Editing a nanobody against a cyanobacterial plasmid stabilization protein

The target, a plasmid stabilization system protein from Cyanobacteriota, possibly a single domain of it: MVLRIFISPKATRDLDNISDYLAQNNPDVALRFFDTTRQTIAKLAQTPYLGSLYFSNNSQLEGLRKWKVKGFDKYLIFYLIENEQLIIIRILHVSRNIRKIFNQEN

The starting binder, a nanobody (VHH): EVQLVESGGGLVQAGESLRLSCAASGSISSKDIVGWYRQPPGKQREGVAAINYKGKAFYAESVKGRFAISKANAKNTVYLQMNSLRPEDTAVYYCKVMNWVSAYWGQGTQVTVSS

Here is the predicted structure of the unmutated complex.
């Protein structure tokens, strides 16, 4: 069974920012990042429990999972599984203070 | 579902220009990424140019300054202006329209640049 995909507004902004960063001197990398992110999300929609649980202090994010973008191992997809939907919450670089970001996600 | 049809390919001499068109059967959204890819003979398909969510154009280093991507949303059409063509630009050129959920490819148009 394939879950229906929902991309949050914050995750959309994350992709825009990453794409702009990657495209400054190498637009082919930015195009590949978008394609492989979409393919990774499609795989998660088919096999949603692949990602590891990510524990935060934010109760609204209980059950949050993380998974690497294929081919871009410094970028993580953070998502929830609710009501037969795959909900993409954020897409973040591993160097970010991810715990602080999710404590402020409200 | 969107169908994409490329046109404008052909045989040209080095230094000449071509303009490729990609007509979409459905509406192209402002949130779609639109782009051109090419597959040179015996090589893997590679990205050439794209317009992102914000309408900003990006180019592969090998075509920067020579190629220009544009879109006309009212006409559901994406263009690639190719100037100062070189033999290494020889490839099948594909347009692509994509978003987070879907990607659509055209069938391709051949561009051949003779020396």
């Amino acid at each position: 069974m394939v879950l229906r995909i929902f991309i949050s507004p914050k995750a959309t902004r994350d992709l825009d920012n990453i794409s702009d960063y990657l495209a400054q001197n190498n637009p082919d990398v930015a195009l590949r990042f978008f394609d492989t992110t979409r393919q990774t999300i499609a795989k998660l929609a088919q096999t949603p429990y692949l990602g590891s649980l990510y524990f935060s202090n934010n109760s609204q994010l209980e059950g949050l999972r993380k998974w690497k973008v294929k081919g871009f191992d410094k970028y993580l997809i953070f998502y929830l599984i609710e009501n037969e939907q795959l909900i993409i919450i954020r897409i973040l670089h591993v160097s970010r203070n991810i715990r602080k970001i999710f404590n402020q996600e409200n | 579902e969107v169908q994409l049809v490329e046109s404008g390919g052909g045989l040209v001499q080095a230094g000449e220009s071509l303009r490729l068109s990609c007509a979409a059967s459905g509406s192209i959204s402002s949130k779609d990424i639109v782009g051109w890819y090419r597959q040179p003979p015996g090589k893997q398909r590679e990205g050439v140019a794209a317009i992102n969510y914000k309408g900003k154009a990006f180019y592969a280093e090998s075509v920067k300054g020579r190629f220009a991507i544009s879109k006309a949303n009212a006409k559901n059409t994406v263009y690639l202006q190719m100037n100062s063509l070189r033999p290494e630009d020889t490839a099948v050129y594909y347009c692509k329209v994509m978003n987070w959920v879907s990607a659509y490819w055209g069938q391709g148009t051949q561009v051949t640049v003779s020396s």

The site is a mostly helical face of the target, where hydrophobic L15, L31 and F34 lie among charged D16, D20, D35 and R38, with I7 on a nearby strand. The binder initially meets it with I33 of CDR1, Y37 of the framework, A50, Y53, K54 and F58 of CDR2, and K96, M98 and W100 of CDR3. Numbering runs sequentially along each chain and follows no antibody scheme. All structures and outcomes here are computed predictions, and real binding may differ.

Each design applies its edits to the current lead, at first the starting binder, and is compared with it. Edited residues always belong to the binder.

Design 1. M98R and W100V change CDR3, where M98 rests on the target's F34 and D35, and W100 covers its I7, L15, F34, T37 and I41. The pair is predicted to be deleterious and is dropped. No reliable pose emerges. A charge beside F34 and a much smaller side chain on the hydrophobic patch could each be responsible.

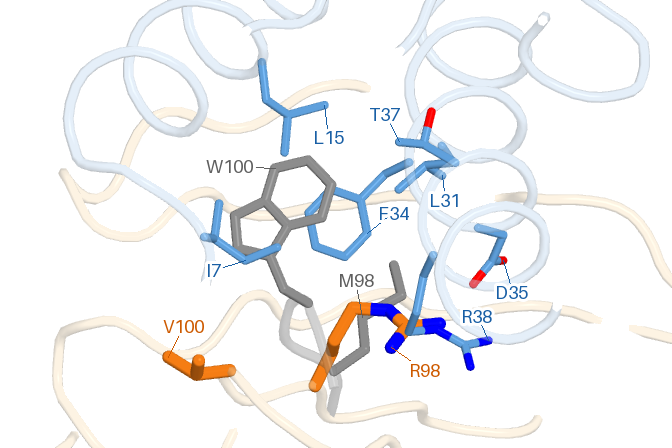
W100V and M98R laid onto the earlier pose near target I7, L15, F34 and D35, with old side chains gray, new ones orange and target residues blue. The close-ups each come from a single predicted structure, whose polar contacts are dashed; only those that persist from model to model count as bonds in the text.

Design 2. Y53W enlarges a CDR2 ring lying against target L15, D16 and F34, while W100Q replaces the tryptophan on the patch around target I7. The calculation disfavors this design, so the starting binder stays. Its placement is uncertain, perhaps because glutamine's polar amide suits a hydrophobic surface poorly, or because the larger ring at 53 lacks room.

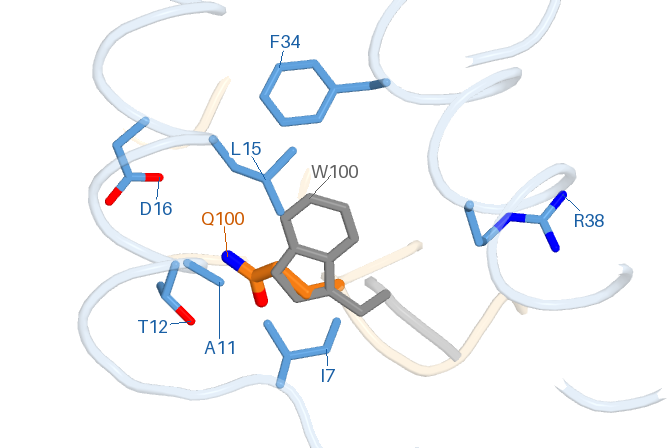
W100Q with target I7, L15 and F34.

Design 3. D32Q removes a CDR1 charge that has no steady target contact, and S102N alters a CDR3 serine that grazes target R38. The result is expected to be a much stronger binder and becomes the current lead. Neither position gains a contact, but the pose shifts: binder I33 and Y37 now meet target L31, and binder F58 meets target D20. Binder Y37 gives up its hydrogen bond to target D35, and binder K54 leaves target D16. Shedding a negative charge near an acidic face may help, though the contacts do not show which edit matters.

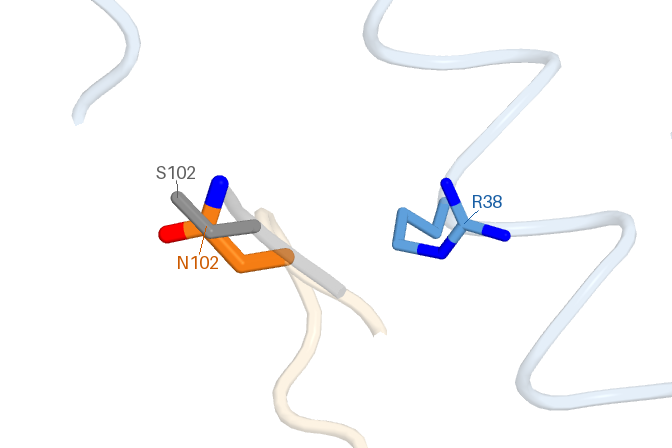
S102N beside target R38.

Design 4. I33L reshapes the CDR1 side chain on target L31 and F34, and V101L lengthens a CDR3 residue that only brushes target I5, I7 and R38. This design is superior by the score and takes over as the current lead. Binder L33 keeps both partners and L101 settles against target I5, although W100 loses a contact with target F33. Leucine's extra reach at 101 is a plausible source of the gain, but a better fit at 33 may contribute.

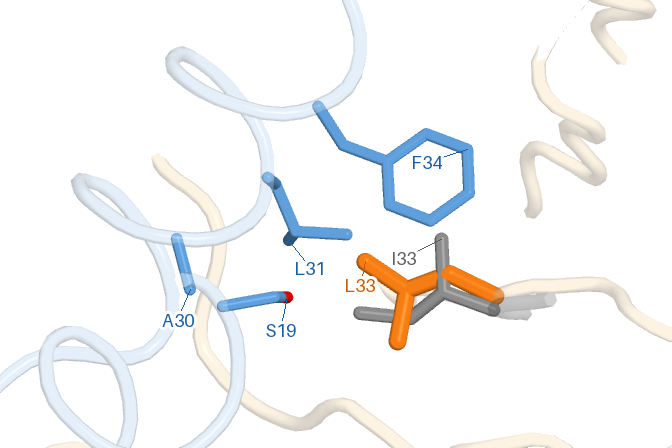
I33L with target A30, L31 and F34.

Design 5. K56N changes a CDR2 lysine in light contact with target Q24, and M98I replaces the methionine now spanning target L31, F34 and D35. The calculation strongly disfavors the pair, which is discarded. Binder N56 only skims target D20, I98 no longer reaches target L31, and F58 loses target Q24. A shorter, branched side chain probably cannot follow methionine's path, and losing a positive charge near target D20 may add to the cost.

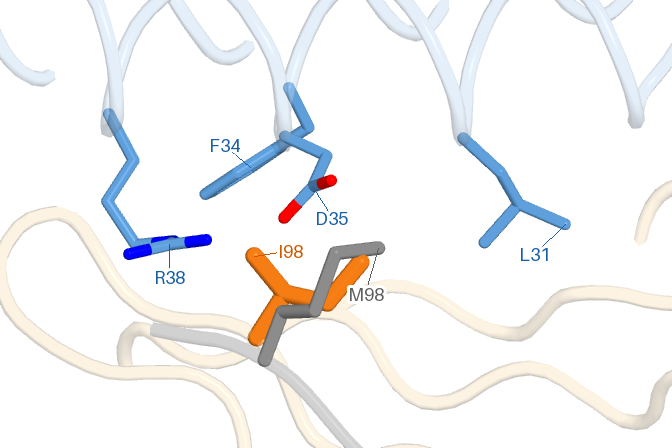
M98I with target L31, F34 and D35.

Design 6. L33M and G35A both lie in CDR1, where L33 sits on target L31 and F34, and G35 just reaches target L31. A much weaker binder is expected, and design 4 remains the current lead. Binder M33 keeps only target F34, and M98 also loses target L31. Binder F58 trades target Q24 for P27, and Y37 regains its hydrogen bond to target D35. The added methyl at 35 may disturb the fit around target L31, although it makes little contact itself.

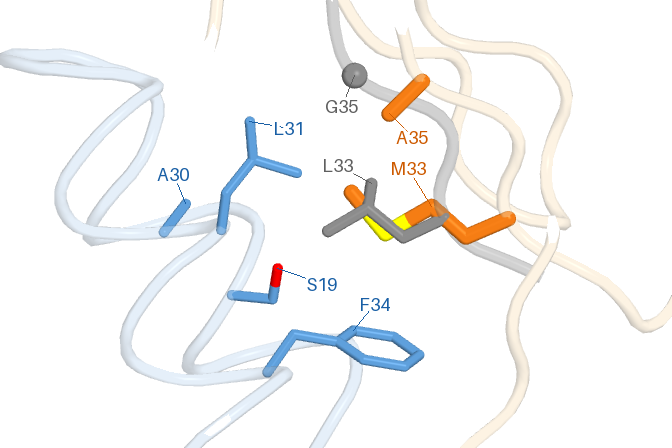
L33M and G35A near target L31 and F34.

Design 7. L33M again replaces the leucine on target L31 and F34, now with N102Y at the fringe of target R38. The design is inferior by the score and is set aside. Binder M33 holds both partners this time, and Y102 touches R38 only lightly. However, binder M98 loses target D35 and A103 loses target R38. The tyrosine may unsettle CDR3, though methionine at 33 could share the blame.

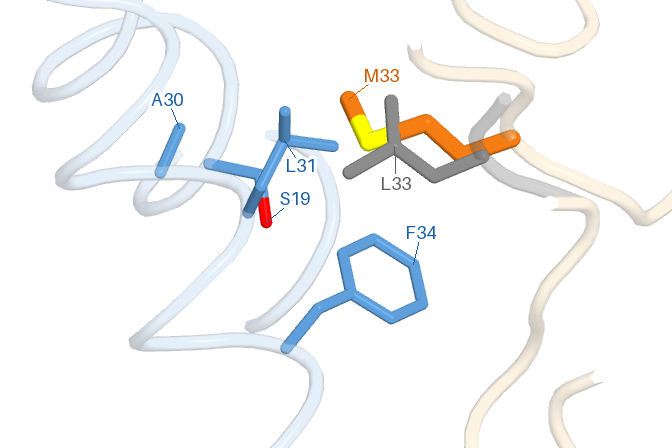
L33M with target A30, L31 and F34.

Design 8. F58W enlarges the CDR2 ring lying across target D20, A23 and Q24, and L101P puts proline in place of the leucine on target I5. These edits are predicted to be strongly deleterious and are not kept. The binder has no dependable placement. Proline restricts the backbone and may distort CDR3, while tryptophan may be too broad for its seat on the helix.

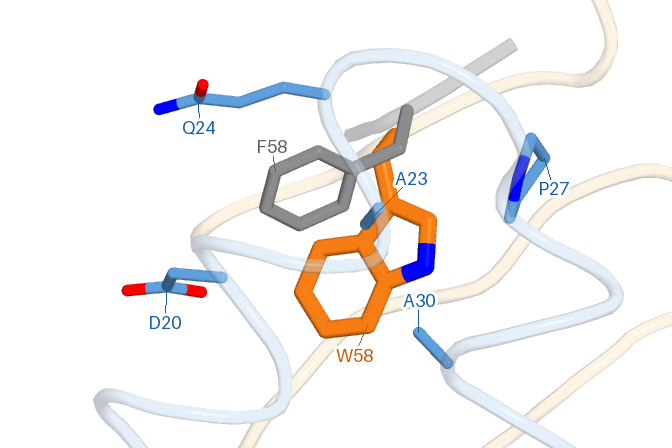
F58W with target D20, A23 and Q24.

Design 9. L33A trims the side chain on target L31 and F34, while V34I enlarges its CDR1 neighbor, which has little contact with target L31. By the score this design is far inferior, leaving the current lead unchanged. The pose is unresolved. Alanine likely leaves a gap over the two hydrophobic residues, and isoleucine could crowd the binder's own structure.

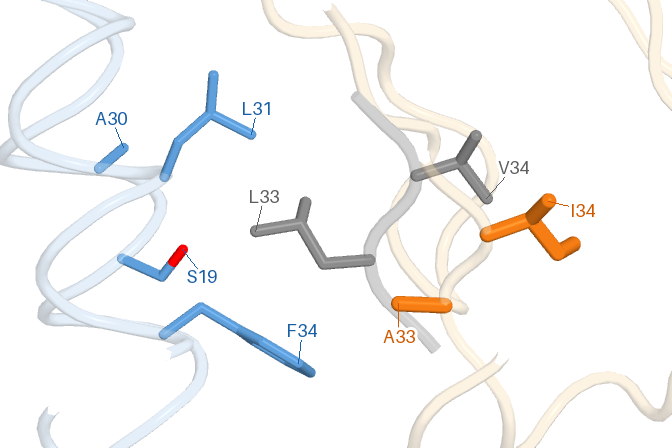
L33A and V34I near target L31 and F34.

Design 10. L33R and G35D introduce charges into CDR1, replacing the leucine on target L31 and F34 and the glycine at the edge of target L31. The pair is heavily disfavored by the calculation and dropped. In a shifted pose, binder R33 touches only target F34, and the new aspartate has no steady partner. Binder K56 gains a salt bridge to target D20, but Y37 leaves target L31, and hydrogen bonds from binder G47 to target D28 and binder N52 to target D20 disappear. Charges are probably costly to bury against L31.

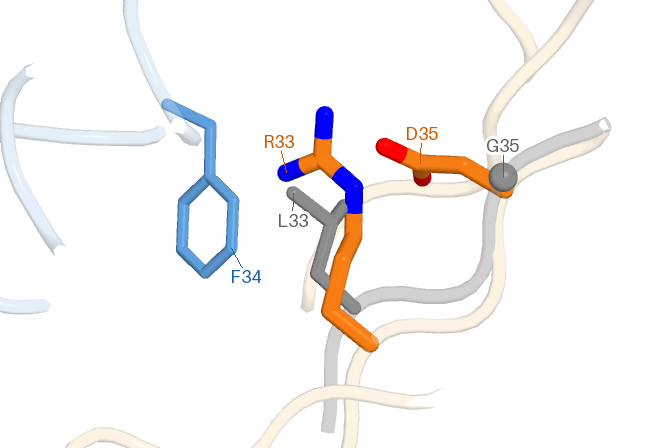
L33R and G35D near target F34, with the old binder laid onto the new pose.

Design 11. A50W puts a large ring where a CDR2 alanine meets target L31, and N99Q lengthens a CDR3 residue that grazes target F34 and R38. This is expected to be a far weaker binder and goes no further. No trustworthy pose is found. Where a methyl group already reaches the target, tryptophan probably has no room, though the glutamine's part is unknown.

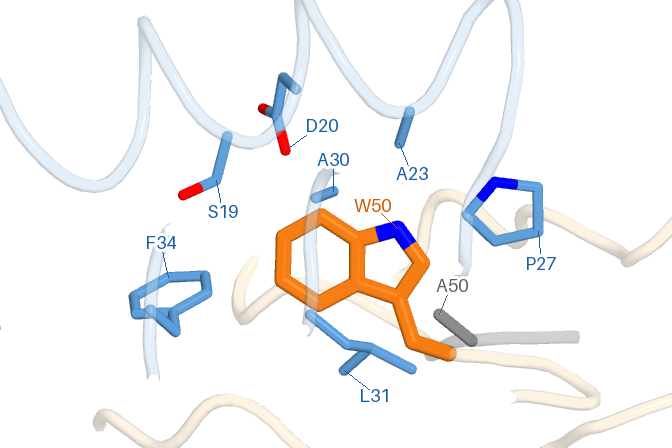
A50W with target A23, L31 and F34.

Design 12. F58H makes the ring on target D20, A23 and Q24 smaller and more polar, and N99V replaces the asparagine near target F34 and R38. The prediction is strongly deleterious, so design 4 stays. With no settled pose, the cause is open: histidine may cover the helix less well, or branched valine may alter the shape of CDR3.

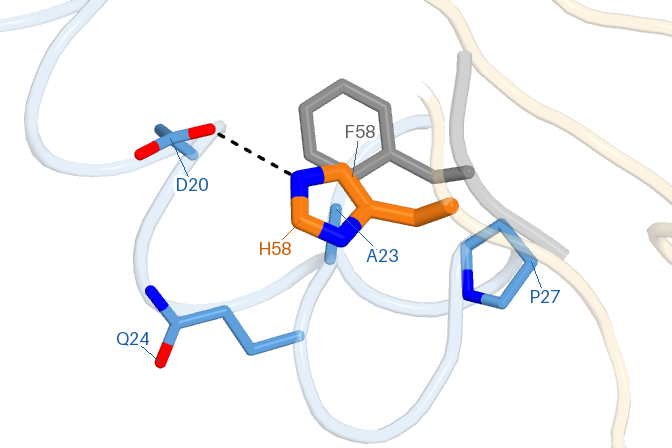
F58H with target D20, A23 and Q24.

Design 13. N52I replaces the CDR2 asparagine hydrogen-bonded to target D20, and K96S replaces the CDR3 lysine in a salt bridge with target D35. The design is far inferior by the score and is discarded. It cannot be placed with confidence. Isoleucine's side chain cannot donate a hydrogen bond, and serine is short and uncharged, so both aspartates likely lose a partner.

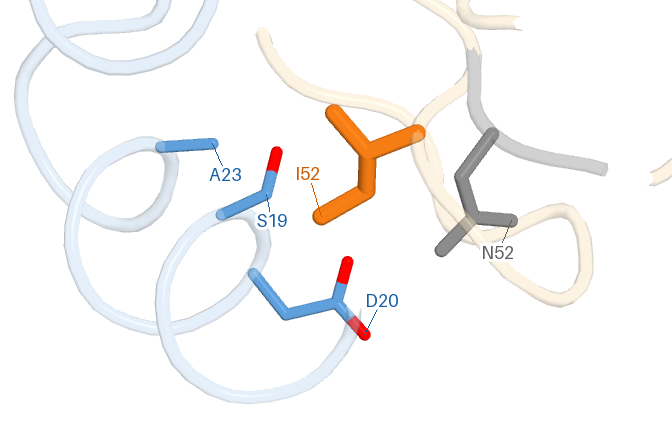
N52I laid onto the earlier pose near target S19, D20 and A23.

Design 14. K54R changes a CDR2 lysine that by now has no steady target contact, and N102D adds a negative charge where asparagine skims target R38. The pair is predicted to be neutral, and the current lead is retained. Binder R54 only brushes target D20, and D102 does the same with target R38. Neither forms a salt bridge, which suggests that opposite charges gain little from loose proximity.

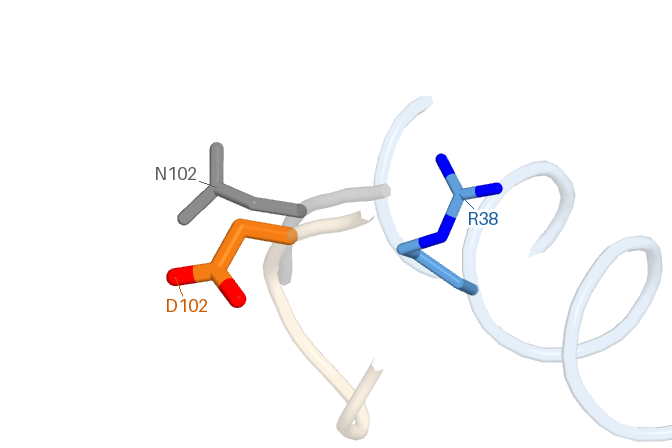
N102D beside target R38.

Design 15. N99I and N102W put hydrophobic side chains at two lightly engaged CDR3 positions, the first near target F34 and R38, the second near R38. The calculation disfavors them by a wide margin, and neither is kept. The pose is unreliable, and the slight original contacts do not explain why. As in design 12, a branched residue at 99 may change the loop's conformation.

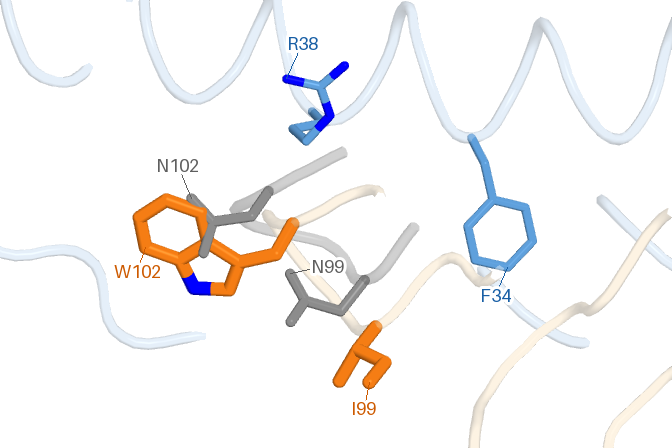
N99I and N102W near target F34 and R38.

Design 16. L33D and M98Q make polar two residues that share target L31 and F34, with M98 also touching target D35. The expected binding is much weaker, so the edits are dropped. No convincing complex forms. Both edits probably weaken the hydrophobic center, and the aspartate also brings negative charge toward an acidic face.

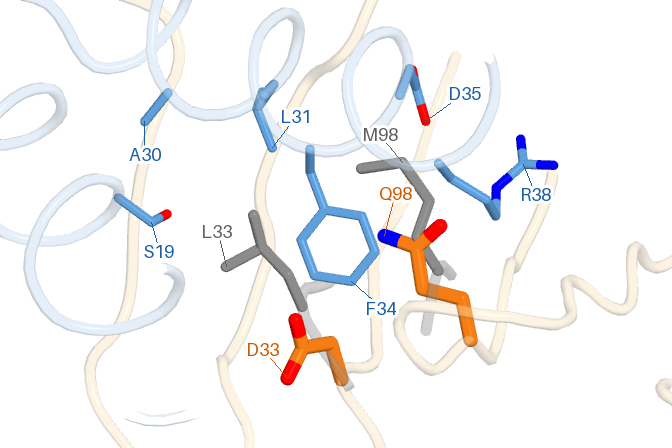
M98Q and L33D near target L31, F34 and D35.

Design 17. L33R replaces the leucine on target L31 and F34, and N52S shortens the asparagine bonded to target D20. This combination is predicted to be highly deleterious, and design 4 holds. Its pose is uncertain. Arginine at 33 again seems a poor match for a hydrophobic surface, and serine may be too short to reach D20.

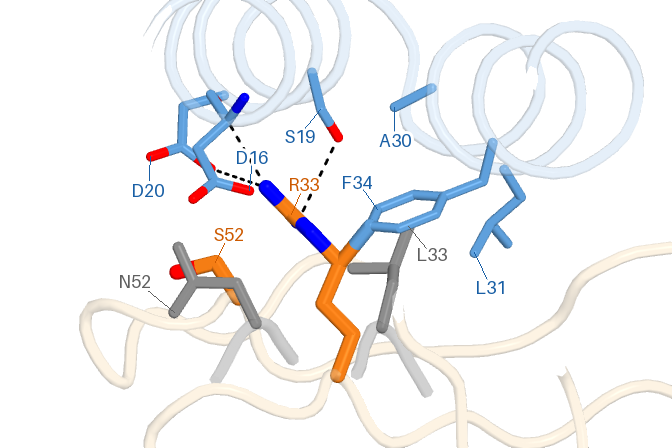
L33R and N52S near target D20, L31 and F34.

Design 18. V34A shrinks the CDR1 valine at the margin of target L31, and W100I replaces the tryptophan, which in the current lead rests on target I7 and L15. The calculation favors this design, and it becomes the current lead. Binder I100 keeps both contacts and adds target I41, while L101 gains target I7. Binder A34 remains marginal, and Y53 loses a hydrogen bond to target D16. Isoleucine may fit this patch more snugly than the ring, though V34A could contribute. Valine and glutamine at 100 came with other edits and an earlier lead, so they offer no clean comparison.

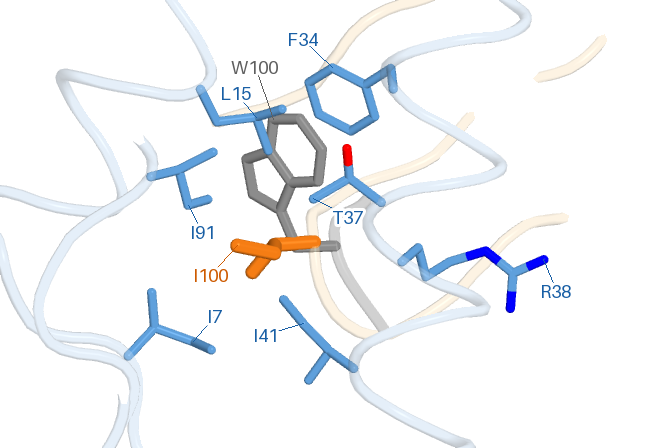
W100I with target I7, L15 and I41.

Design 18 is the best overall. It carries D32Q, I33L, V34A, W100I, V101L and S102N, has a confidently predicted interface, and is expected to be a much stronger binder than the start.

Its sequence: EVQLVESGGGLVQAGESLRLSCAASGSISSKQLAGWYRQPPGKQREGVAAINYKGKAFYAESVKGRFAISKANAKNTVYLQMNSLRPEDTAVYYCKVMNILNAYWGQGTQVTVSS

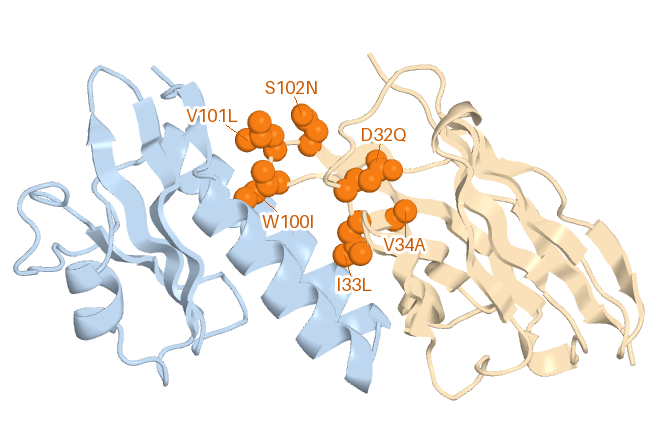
The final complex, with the target pale blue, the binder pale orange and side chains that differ from the start as orange spheres.

Since the edits came in pairs, preferences at single positions are inferences. The predictions favor a hydrophobic center over target L31 and F34, built from binder L33 and M98, with Y37 and a small A50 also against L31. They favor aliphatic side chains in CDR3 too: binder I100 on target I7, L15 and I41, and L101 on target I5 and I7. Along the helix, binder F58 covers target D20, A23 and Q24, and Y53 rests on target D16.

Around this packing, the favored designs keep partners for the target's aspartates: binder N52 for D20, K96 for D35, and the G47 backbone for D28. They also carry neutral glutamine at binder position 32.

The predictions argue against charged or very small residues at binder position 33, replacing G35 or M98, bulk at 50, and proline at 101. Designs that replace N52, F58, K96 or N99 also fare poorly. Position 102 accepts a modest polar or acidic side chain, whereas both designs with an aromatic ring there are disfavored.